Sequence changes in a minibinder against a Nocardia Mrr domain protein

The target is a type IV restriction endonuclease Mrr domain-containing protein from Nocardia, or possibly one domain of it: MAEKGKRFERAERARWDADGFRPKGTRAGYERDAGDNHIAPRVIQQCKHTKDYRFTQWLDELAEQMTEAGAEVGILTVKRSLPGKPPLILDVIPRHVLVLLLEKSGYAPTGKGDQS

The starting design is a minibinder of 71 residues: MSAWERAVENLEEAIEEAEEYVYENNGEVELVVVAPDAVKPFGPDASIEDMGVENVDDEGFLVRVRIDDDD

Co-folded model of the target and the binder:
């Protein structure tokens, strides 16, 4: 049976692919668990499938993985399986990453509103 | 306790509340957690401007919670 973590990583790649990205999940580069989902250049995703939250550990790891990978954007995505309930997906990003994304996408205060 | 550690604790509390909200409303919840500030739930009346995105503070998080309708 395939590993839960690997299935979740693949499902996340499929979602990114449907959104128009070209995620990579099997790069043989560094042997780090940086969440081998490389969504775009300098953009990484770390995936956890668990019942127990370890956010302090995971967010510290994400920060280190971003530094190691030279990534400007890092996302921690957690799938939580609870008995008798639909699973939840949590996407967590540091605020400074959110601000960077808004600036790069044209929502800076200079009013670059491309409304078409 | 550092601002980072406070932000993570606030995140954990916010996620527990957001999980309850999402299940009760079958909805998506986005939260901003800024240590030592309180959690600000992202409700139907909230906007990105209300979140103060111009204020660059690396001690908070944005979290999005949703029901996974996949298998």
């Amino acid at each position: 049976m395939a590993e839960k973590g690997k299935r979740f990583e693949r499902a996340e790649r499929a979602r990114w692919d449907a959104d128009g990205f070209r995620p990579k999940g099997t790069r043989a580069g560094y042997e780090r668990d940086a969440g081998d989902n490389h969504i775009a250049p300098r953009v990484i995703q770390q995936c956890k499938h668990t019942k127990d939250y370890r956010f302090t550990q995971w967010l510290d790891e994400l920060a280190e993985q971003m530094t190691e990978a030279g990534a400007e954007v890092g996302i921690l995505t957690v799938k939580r399986s609870l008995p008798g309930k639909p699973p939840l997906i949590l996407d967590v990003i540091p605020r400074h990453v959110l601000v960077l994304l808004l600036e790069k996408s044209g929502y800076a205060p200079t009013g670059k509103g491309d409304q078409s | 306790m550092s601002a980072w550690e406070r932000a993570v604790e606030n995140l954990e509390e916010a996620i527990e509340e957001a999980e309850e909200y999402v299940y009760e409303n079958n909805g998506e919840v986005e939260l901003v957690v800024v240590a030592p500030d309180a959690v600000k739930p992202f409700g139907p009346d909230a906007s990105i401007e209300d979140m103060g995105v111009e204020n660059v503070d690396d001690e908070g998080f944005l979290v999005r919670v949703r029901i996974d309708d996949d298998d």

The site centres on a target strand running from Leu88 to Pro94, with which the binder's third strand pairs through backbone hydrogen bonds. Alongside it, the binder's first helix covers a largely hydrophobic patch that includes target Tyr53, Phe55, Leu59, Leu90 and Val92. Basic target residues flank the site, with Arg15, Lys79 and Arg80 toward one end and Arg95 at the other.

All structures and binding effects here are computed, not measured, and may be mistaken. Each candidate is made by mutating the current lead, which at first is the starting design.

Candidate 1 combines Phe61Arg, Val65Ile and Asp68Thr. In the binder's third strand, Phe61 rests against target Leu59, Val92, Ile93 and Pro94, and Val65 against target Leu90. Just beyond the strand, Asp68 forms salt bridges with target Arg15 and Lys79. Modeling suggests that the binder loses much of its affinity, and no reliable complex emerges. Burying a charge at position 61 and removing one at 68 are both plausible causes.

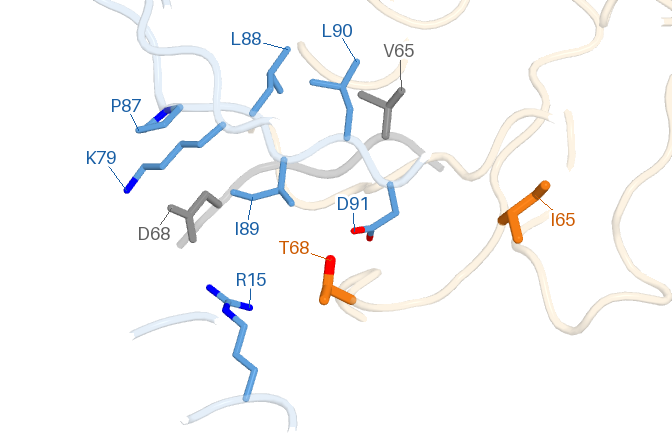
Asp68Thr and Val65Ile near target Arg15, Lys79 and Leu90, with old side chains gray, new ones orange and target residues blue. Here and below, any dashes link polar atoms that lie close in one sampled model; some don't hold up in repeat predictions, and the text doesn't count them.

Candidate 2 carries Trp4Tyr, Ala35Asp, Asn55Asp and Val63Ala. On the binder's helix, Trp4 touches target Leu59 and hydrogen-bonds to target Asp60. Loop residue Asn55 has a backbone hydrogen bond with target Arg95, Val63 meets target Val92, and Ala35 has no steady partner. These mutations may leave the binder about as potent as the current lead, and they are not kept. Tyr4 preserves the hydrogen bond, while the Leu59 and Arg95 contacts lapse and Ala63 only grazes the target strand. Those contacts appear dispensable, unless the changes offset one another.

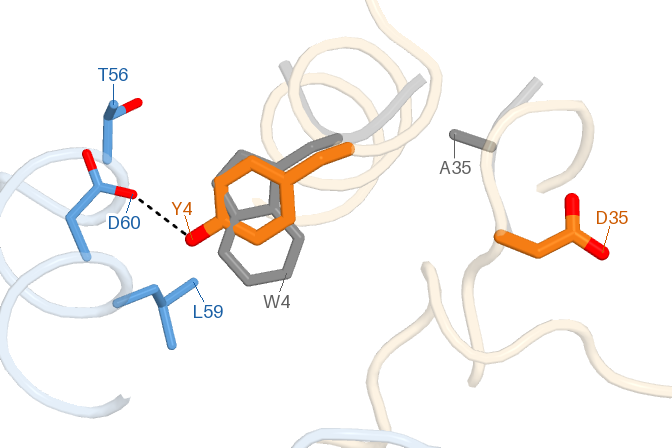
Trp4Tyr and Ala35Asp, shown with target Thr56, Leu59 and Asp60.

Candidate 3 introduces Glu12Arg, Tyr23Gly and Asp68Val. On the helix, Glu12 lies against target Phe55, while Tyr23 nestles among target Leu82, Lys85, Pro86 and Leu88 and hydrogen-bonds to the Pro86 backbone. Asp68 pairs with target Arg15 and Lys79. This variant's predicted binding is far weaker than the current lead's, and its placement is uncertain. Glycine removes the ring and tends to destabilize helices, which may compound the loss of the salt bridges.

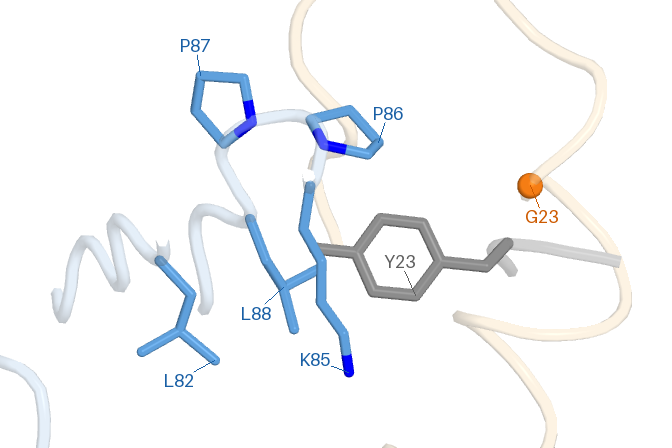
Tyr23Gly beside target Leu82, Lys85, Pro86 and Leu88.

Candidate 4 makes Val53Glu, Leu62Tyr and Asp68Tyr. Loop residue Val53 skims target Arg95, Val99 and Leu102. Leu62 pairs its backbone with target Ile93 and sets its side chain against that residue and target Leu98, while Asp68 supplies the salt bridges. In the model, affinity falls sharply and the binder finds no definite position. Tyrosine may be too bulky at 62, although the missing acid at 68 could equally be responsible.

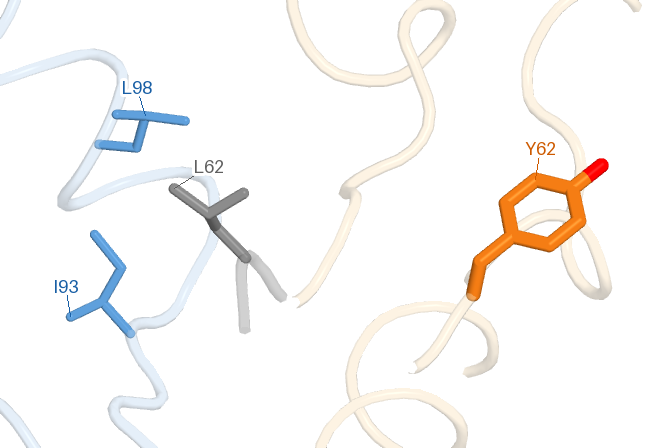
Leu62Tyr with target Ile93 and Leu98.

Candidate 5 brings together Asn55His, Arg66Ile, Asp68Glu and Asp70Asn. Binder Asn55 bonds to target Arg95, and Arg66 lies on target Ile89 and forms a salt bridge with target Asp91. Both aspartates pair with target Arg15. The set is expected to render the binder far less potent than the current lead, with no dependable bound structure. Keeping a negative charge at 68 therefore seems insufficient here, perhaps because its reach matters or because neighbouring ion pairs are removed.

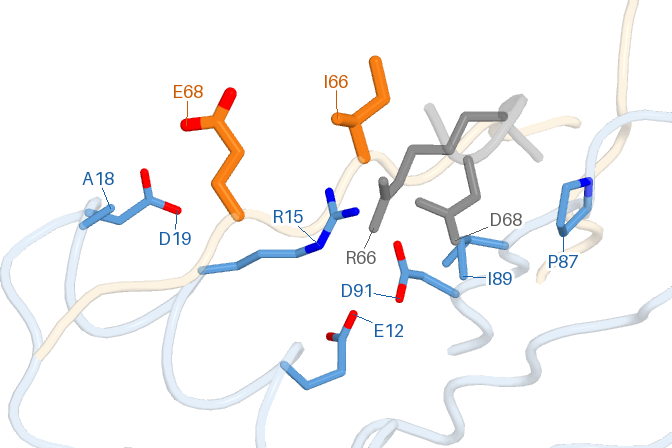
Asp68Glu and Arg66Ile near target Arg15, Pro87, Ile89 and Asp91.

Candidate 6 contains Glu12Gly, Glu54Asp, Val63Ile and Ile67Ala. Binder Glu12, Val63 and Ile67 touch target Phe55, Val92 and Pro86, respectively, and loop residue Glu54 makes no lasting contact. Its computed binding is much weaker than that of the current lead, and the new contacts cannot be assigned. A glycine within the helix and a smaller side chain at 67 could loosen both main binding elements at once.

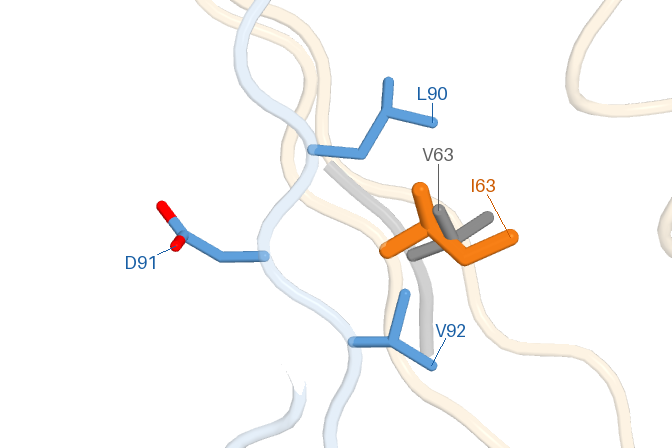
Val63Ile beside target Leu90, Asp91 and Val92.

Candidate 7 has Val8Asp, Glu19Gln, Asp57Asn and Val63Ala. On the helix, Val8 covers target Phe55 and Thr56, and Glu19 hydrogen-bonds to target Tyr53 and pairs with target Arg80. Loop residue Asp57 brushes target Arg95, and Val63 meets target Val92. Modeling indicates a large loss of affinity, without a credible complex. Since Val63Ala is tolerated in candidate 2, suspicion falls on the charge placed against the hydrophobic patch and on the lost salt bridge.

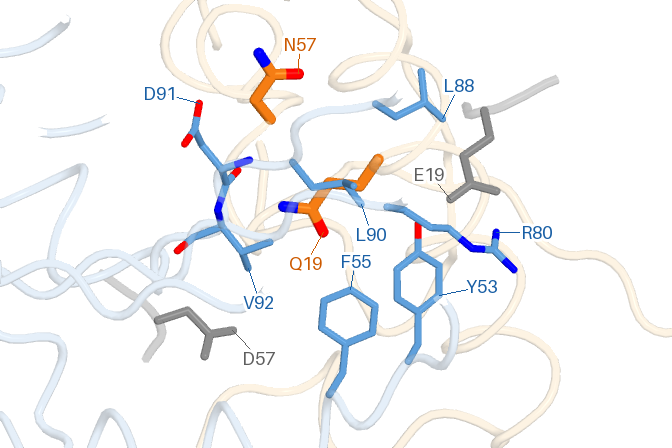
Glu19Gln and Asp57Asn, shown with target Tyr53, Phe55, Arg80 and Leu88.

Candidate 8 alters one binder loop through Val53Leu, Glu54Pro and Asn55Glu. Val53 lightly touches the target helix bearing Arg95, Glu54 has no regular partner, and Asn55 makes a backbone hydrogen bond with that arginine. The mutations may render the binder roughly as potent as the current lead, which stays in place. Leu53 now sits against target Arg95, Leu98 and Leu102 and gains a backbone bond to Arg95, while position 55 loses its own. The loop seems to trade one attachment for another.

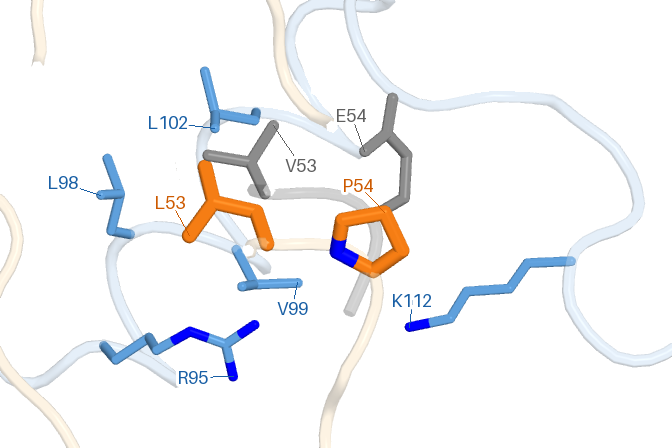
Val53Leu and Glu54Pro near target Arg95, Leu98, Val99 and Leu102.

Candidate 9 combines Glu12Lys, Phe61Met, Asp68Asn and Asp71Tyr. Binder Glu12 contacts target Phe55, and Phe61 occupies the surface around target Leu59 and Val92. Asp68 pairs with target Arg15 and Lys79, and the terminal Asp71 just reaches that lysine. Binding of this variant is predicted to be far weaker than the current lead's, and its geometry is unresolved. Methionine stays hydrophobic and asparagine keeps aspartate's size, so the ring or the charge may matter, though neither is tested alone.

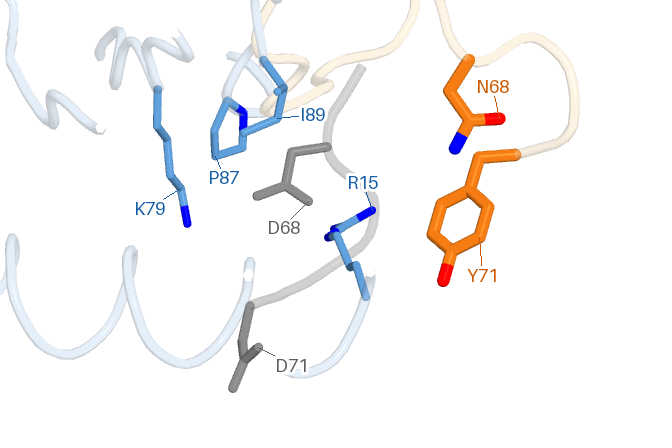
Asp68Asn and Asp71Tyr with target Arg15, Lys79, Pro87 and Ile89.

Candidate 10 carries Tyr23Asn, Val34Trp, Met51Ile and Phe61Asp. Binder Tyr23 lies against the target loop around Pro86, and Phe61 against target Leu59 and Val92. Val34, in the first strand, and loop residue Met51 make only glancing contact near target Arg95. The calculations point to a steep drop in affinity and give no trustworthy arrangement. Replacing both aromatic rings with small polar groups probably strips packing from two parts of the interface.

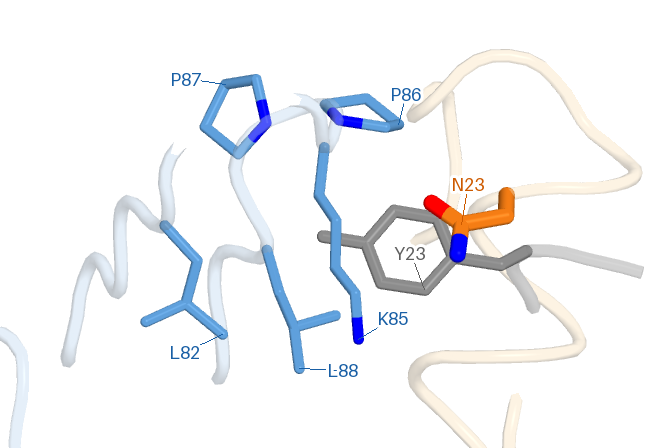
Tyr23Asn beside target Leu82, Lys85, Pro86 and Leu88.

Candidate 11 introduces Trp4Tyr, Val63Ala, Ile67Tyr and Asp69Pro. Binder Trp4 contacts target Leu59 and Asp60, Val63 meets target Val92, and Ile67 meets target Pro86. Asp69, in the tail, has no steady partner. The mutations are predicted to make the binder more potent, and all four pass into the new current lead. Tyr67 spans target Pro86 and Leu88, and Pro69 rests on target Arg15. Elsewhere, binder Glu16 reaches target Tyr53, Glu19 reaches target Leu90, and Arg64 gains a salt bridge with target Asp91. Because the first two mutations also occur in the neutral candidate 2, the benefit probably comes from the broader ring at 67, a stiffer tail at 69, or both.

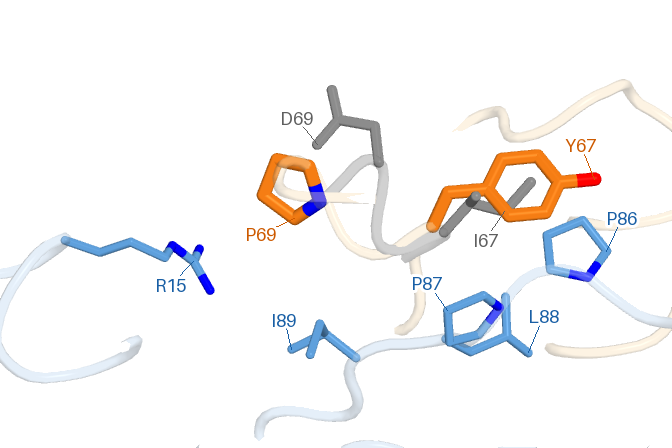
Ile67Tyr and Asp69Pro near target Arg15, Pro86 and Leu88.

Candidate 12 makes Glu19Trp, Ala35Leu, Glu49Ser and Val56Arg. Of these binder positions only Glu19 steadily engages the target, bonding to its Tyr53 and Arg80 and lying against its Leu88 and Leu90. Modeling suggests that the binder loses a great deal of affinity relative to the current lead, with no clear binding mode. Tryptophan cannot replace the salt bridge and may crowd this junction, although the other mutations could also disturb the fold.

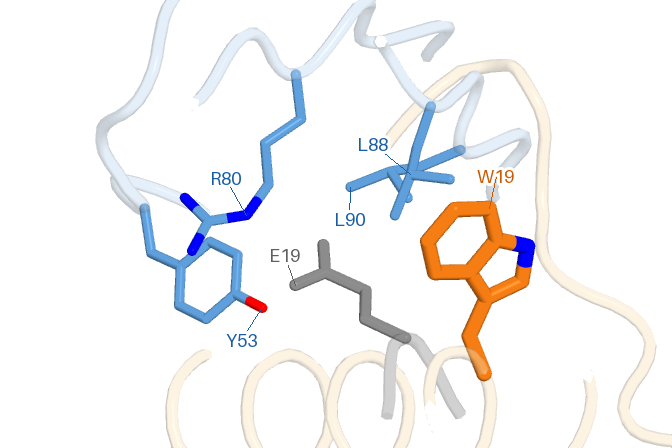
Glu19Trp among target Tyr53, Arg80, Leu88 and Leu90.

Candidate 13 contains Glu19Arg, Val65Phe and Asp70Gln. Binder Glu19 bonds to target Tyr53 and Arg80, Val65 touches target Leu90, and Asp70 now only skims target Ala11 and Arg15. These changes are expected to leave the binder much less potent than the current lead, and no convincing complex is obtained. Arginine at 19 would face a like charge, and phenylalanine may overfill the space at 65. All three replacements tried at 19 remove the carboxylate, consistent with a need for it.

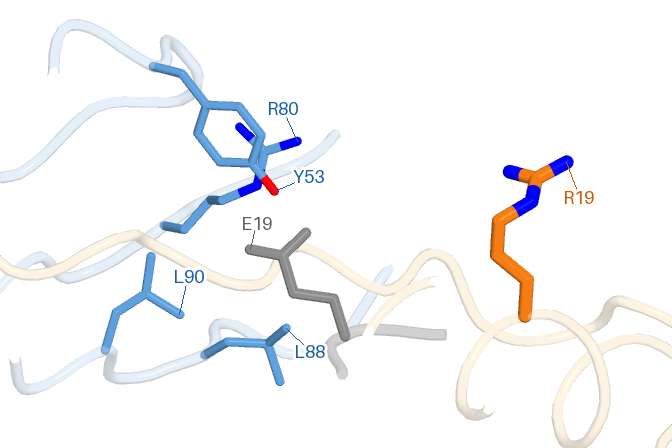
Glu19Arg among target Tyr53, Arg80, Leu88 and Leu90.

Candidate 14 has Ile48Val, Arg66Lys and Asp70Trp. Loop residue Ile48 contacts target Tyr107. Arg66 lies along target Ile89, close to the like charge of target Arg15, which Asp70 touches lightly. This variant's modelled binding is far weaker than the current lead's, and its orientation remains undefined. The earlier contacts do not readily explain so large an effect, since two mutations are conservative and the third replaces a marginal contact.

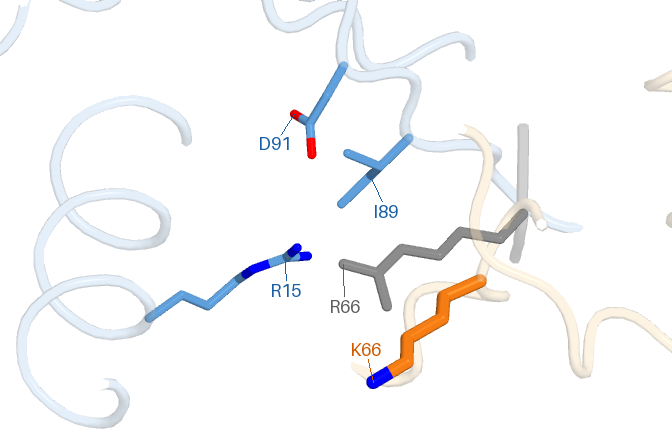
Arg66Lys with target Arg15, Ile89 and Asp91.

Candidate 15 combines Asn55His, Asp58Ile, Arg64Gln and Arg66Val. Binder loop residues Asn55 and Asp58 graze target Arg95. On the pairing strand, Arg64 forms a salt bridge with target Asp91, and Arg66 covers target Ile89. Computed affinity falls heavily, and the binder cannot be placed with confidence. Glutamine and valine can still make backbone hydrogen bonds, so the loss may reflect the arginines' side-chain contacts or a disturbed loop.

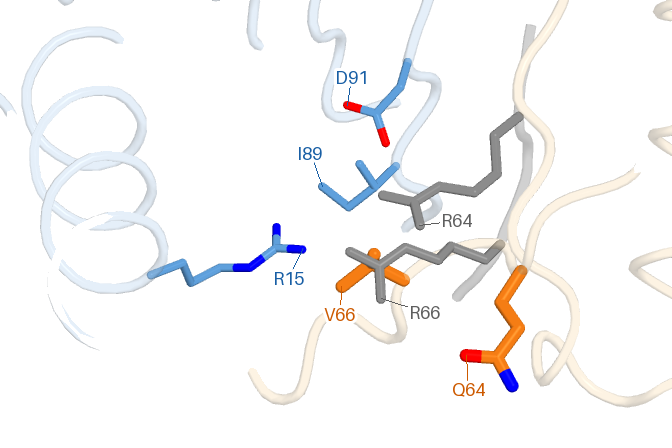
Arg66Val and Arg64Gln with target Arg15, Ile89 and Asp91.

Candidate 16 carries Ala3Lys in the first helix, Pro41Phe in the second strand and Val56Leu in a loop. None of the original residues has a steady target contact. The mutations are predicted to render the binder more potent than the current lead, and all three are kept. Leu56 lies against target Arg95 and makes a backbone hydrogen bond with it, whereas Lys3 and Phe41 find no lasting partner. Binder Ile48, Val53 and Ala63 also gain contact with target Leu102, Leu98 and Val92, respectively. A better-seated loop is a likely explanation, but indirect effects of the other two mutations cannot be excluded.

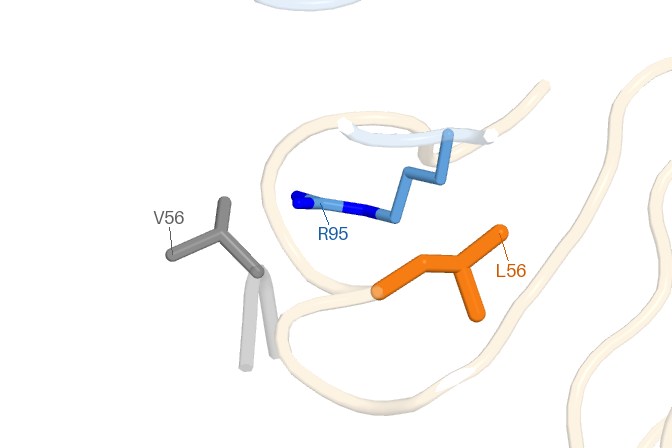
Val56Leu beside target Arg95.

The best design overall is candidate 16, which is predicted to bind far better than the starting design. It carries Ala3Lys, Trp4Tyr, Pro41Phe, Val56Leu, Val63Ala, Ile67Tyr and Asp69Pro: MSKYERAVENLEEAIEEAEEYVYENNGEVELVVVAPDAVKFFGPDASIEDMGVENLDDEGFLARVRYDPDD

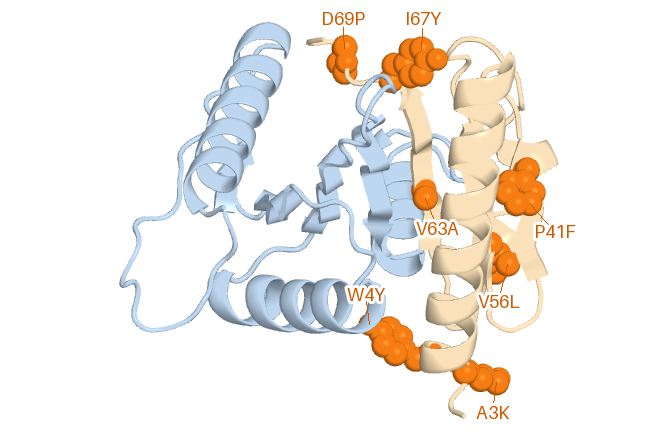
The final complex, with the target pale blue, the binder pale orange and side chains that differ from the start as orange spheres.

The predictions favor a binder that pairs its backbone with the target strand through positions 60 to 68 and covers the adjoining hydrophobic patch with Val8, Leu11, Ile15, Phe61 and Val65. They favor aromatic rings at binder positions 23 and 67 against target Pro86 and Leu88, and aliphatic side chains at 48, 53 and 62 against target Leu98 or Leu102. At the edges, binder Leu56 and Pro69 lie on target Arg95 and Arg15, and each accompanies a predicted gain. Position 4 accepts tryptophan or tyrosine, and 63 accepts valine or alanine.

The favored charges are binder Glu19 facing target Arg80, Asp68 facing target Arg15 and Lys79, and arginines at 64 and 66 along target Asp91 and Ile89. The changes to avoid are removing those charges, replacing binder Glu12, stripping the rings from 23 or 61, putting charge at 8 or 61, and introducing glycine into the helix. Each accompanies a large predicted loss, though always alongside other mutations, so its individual weight remains an inference.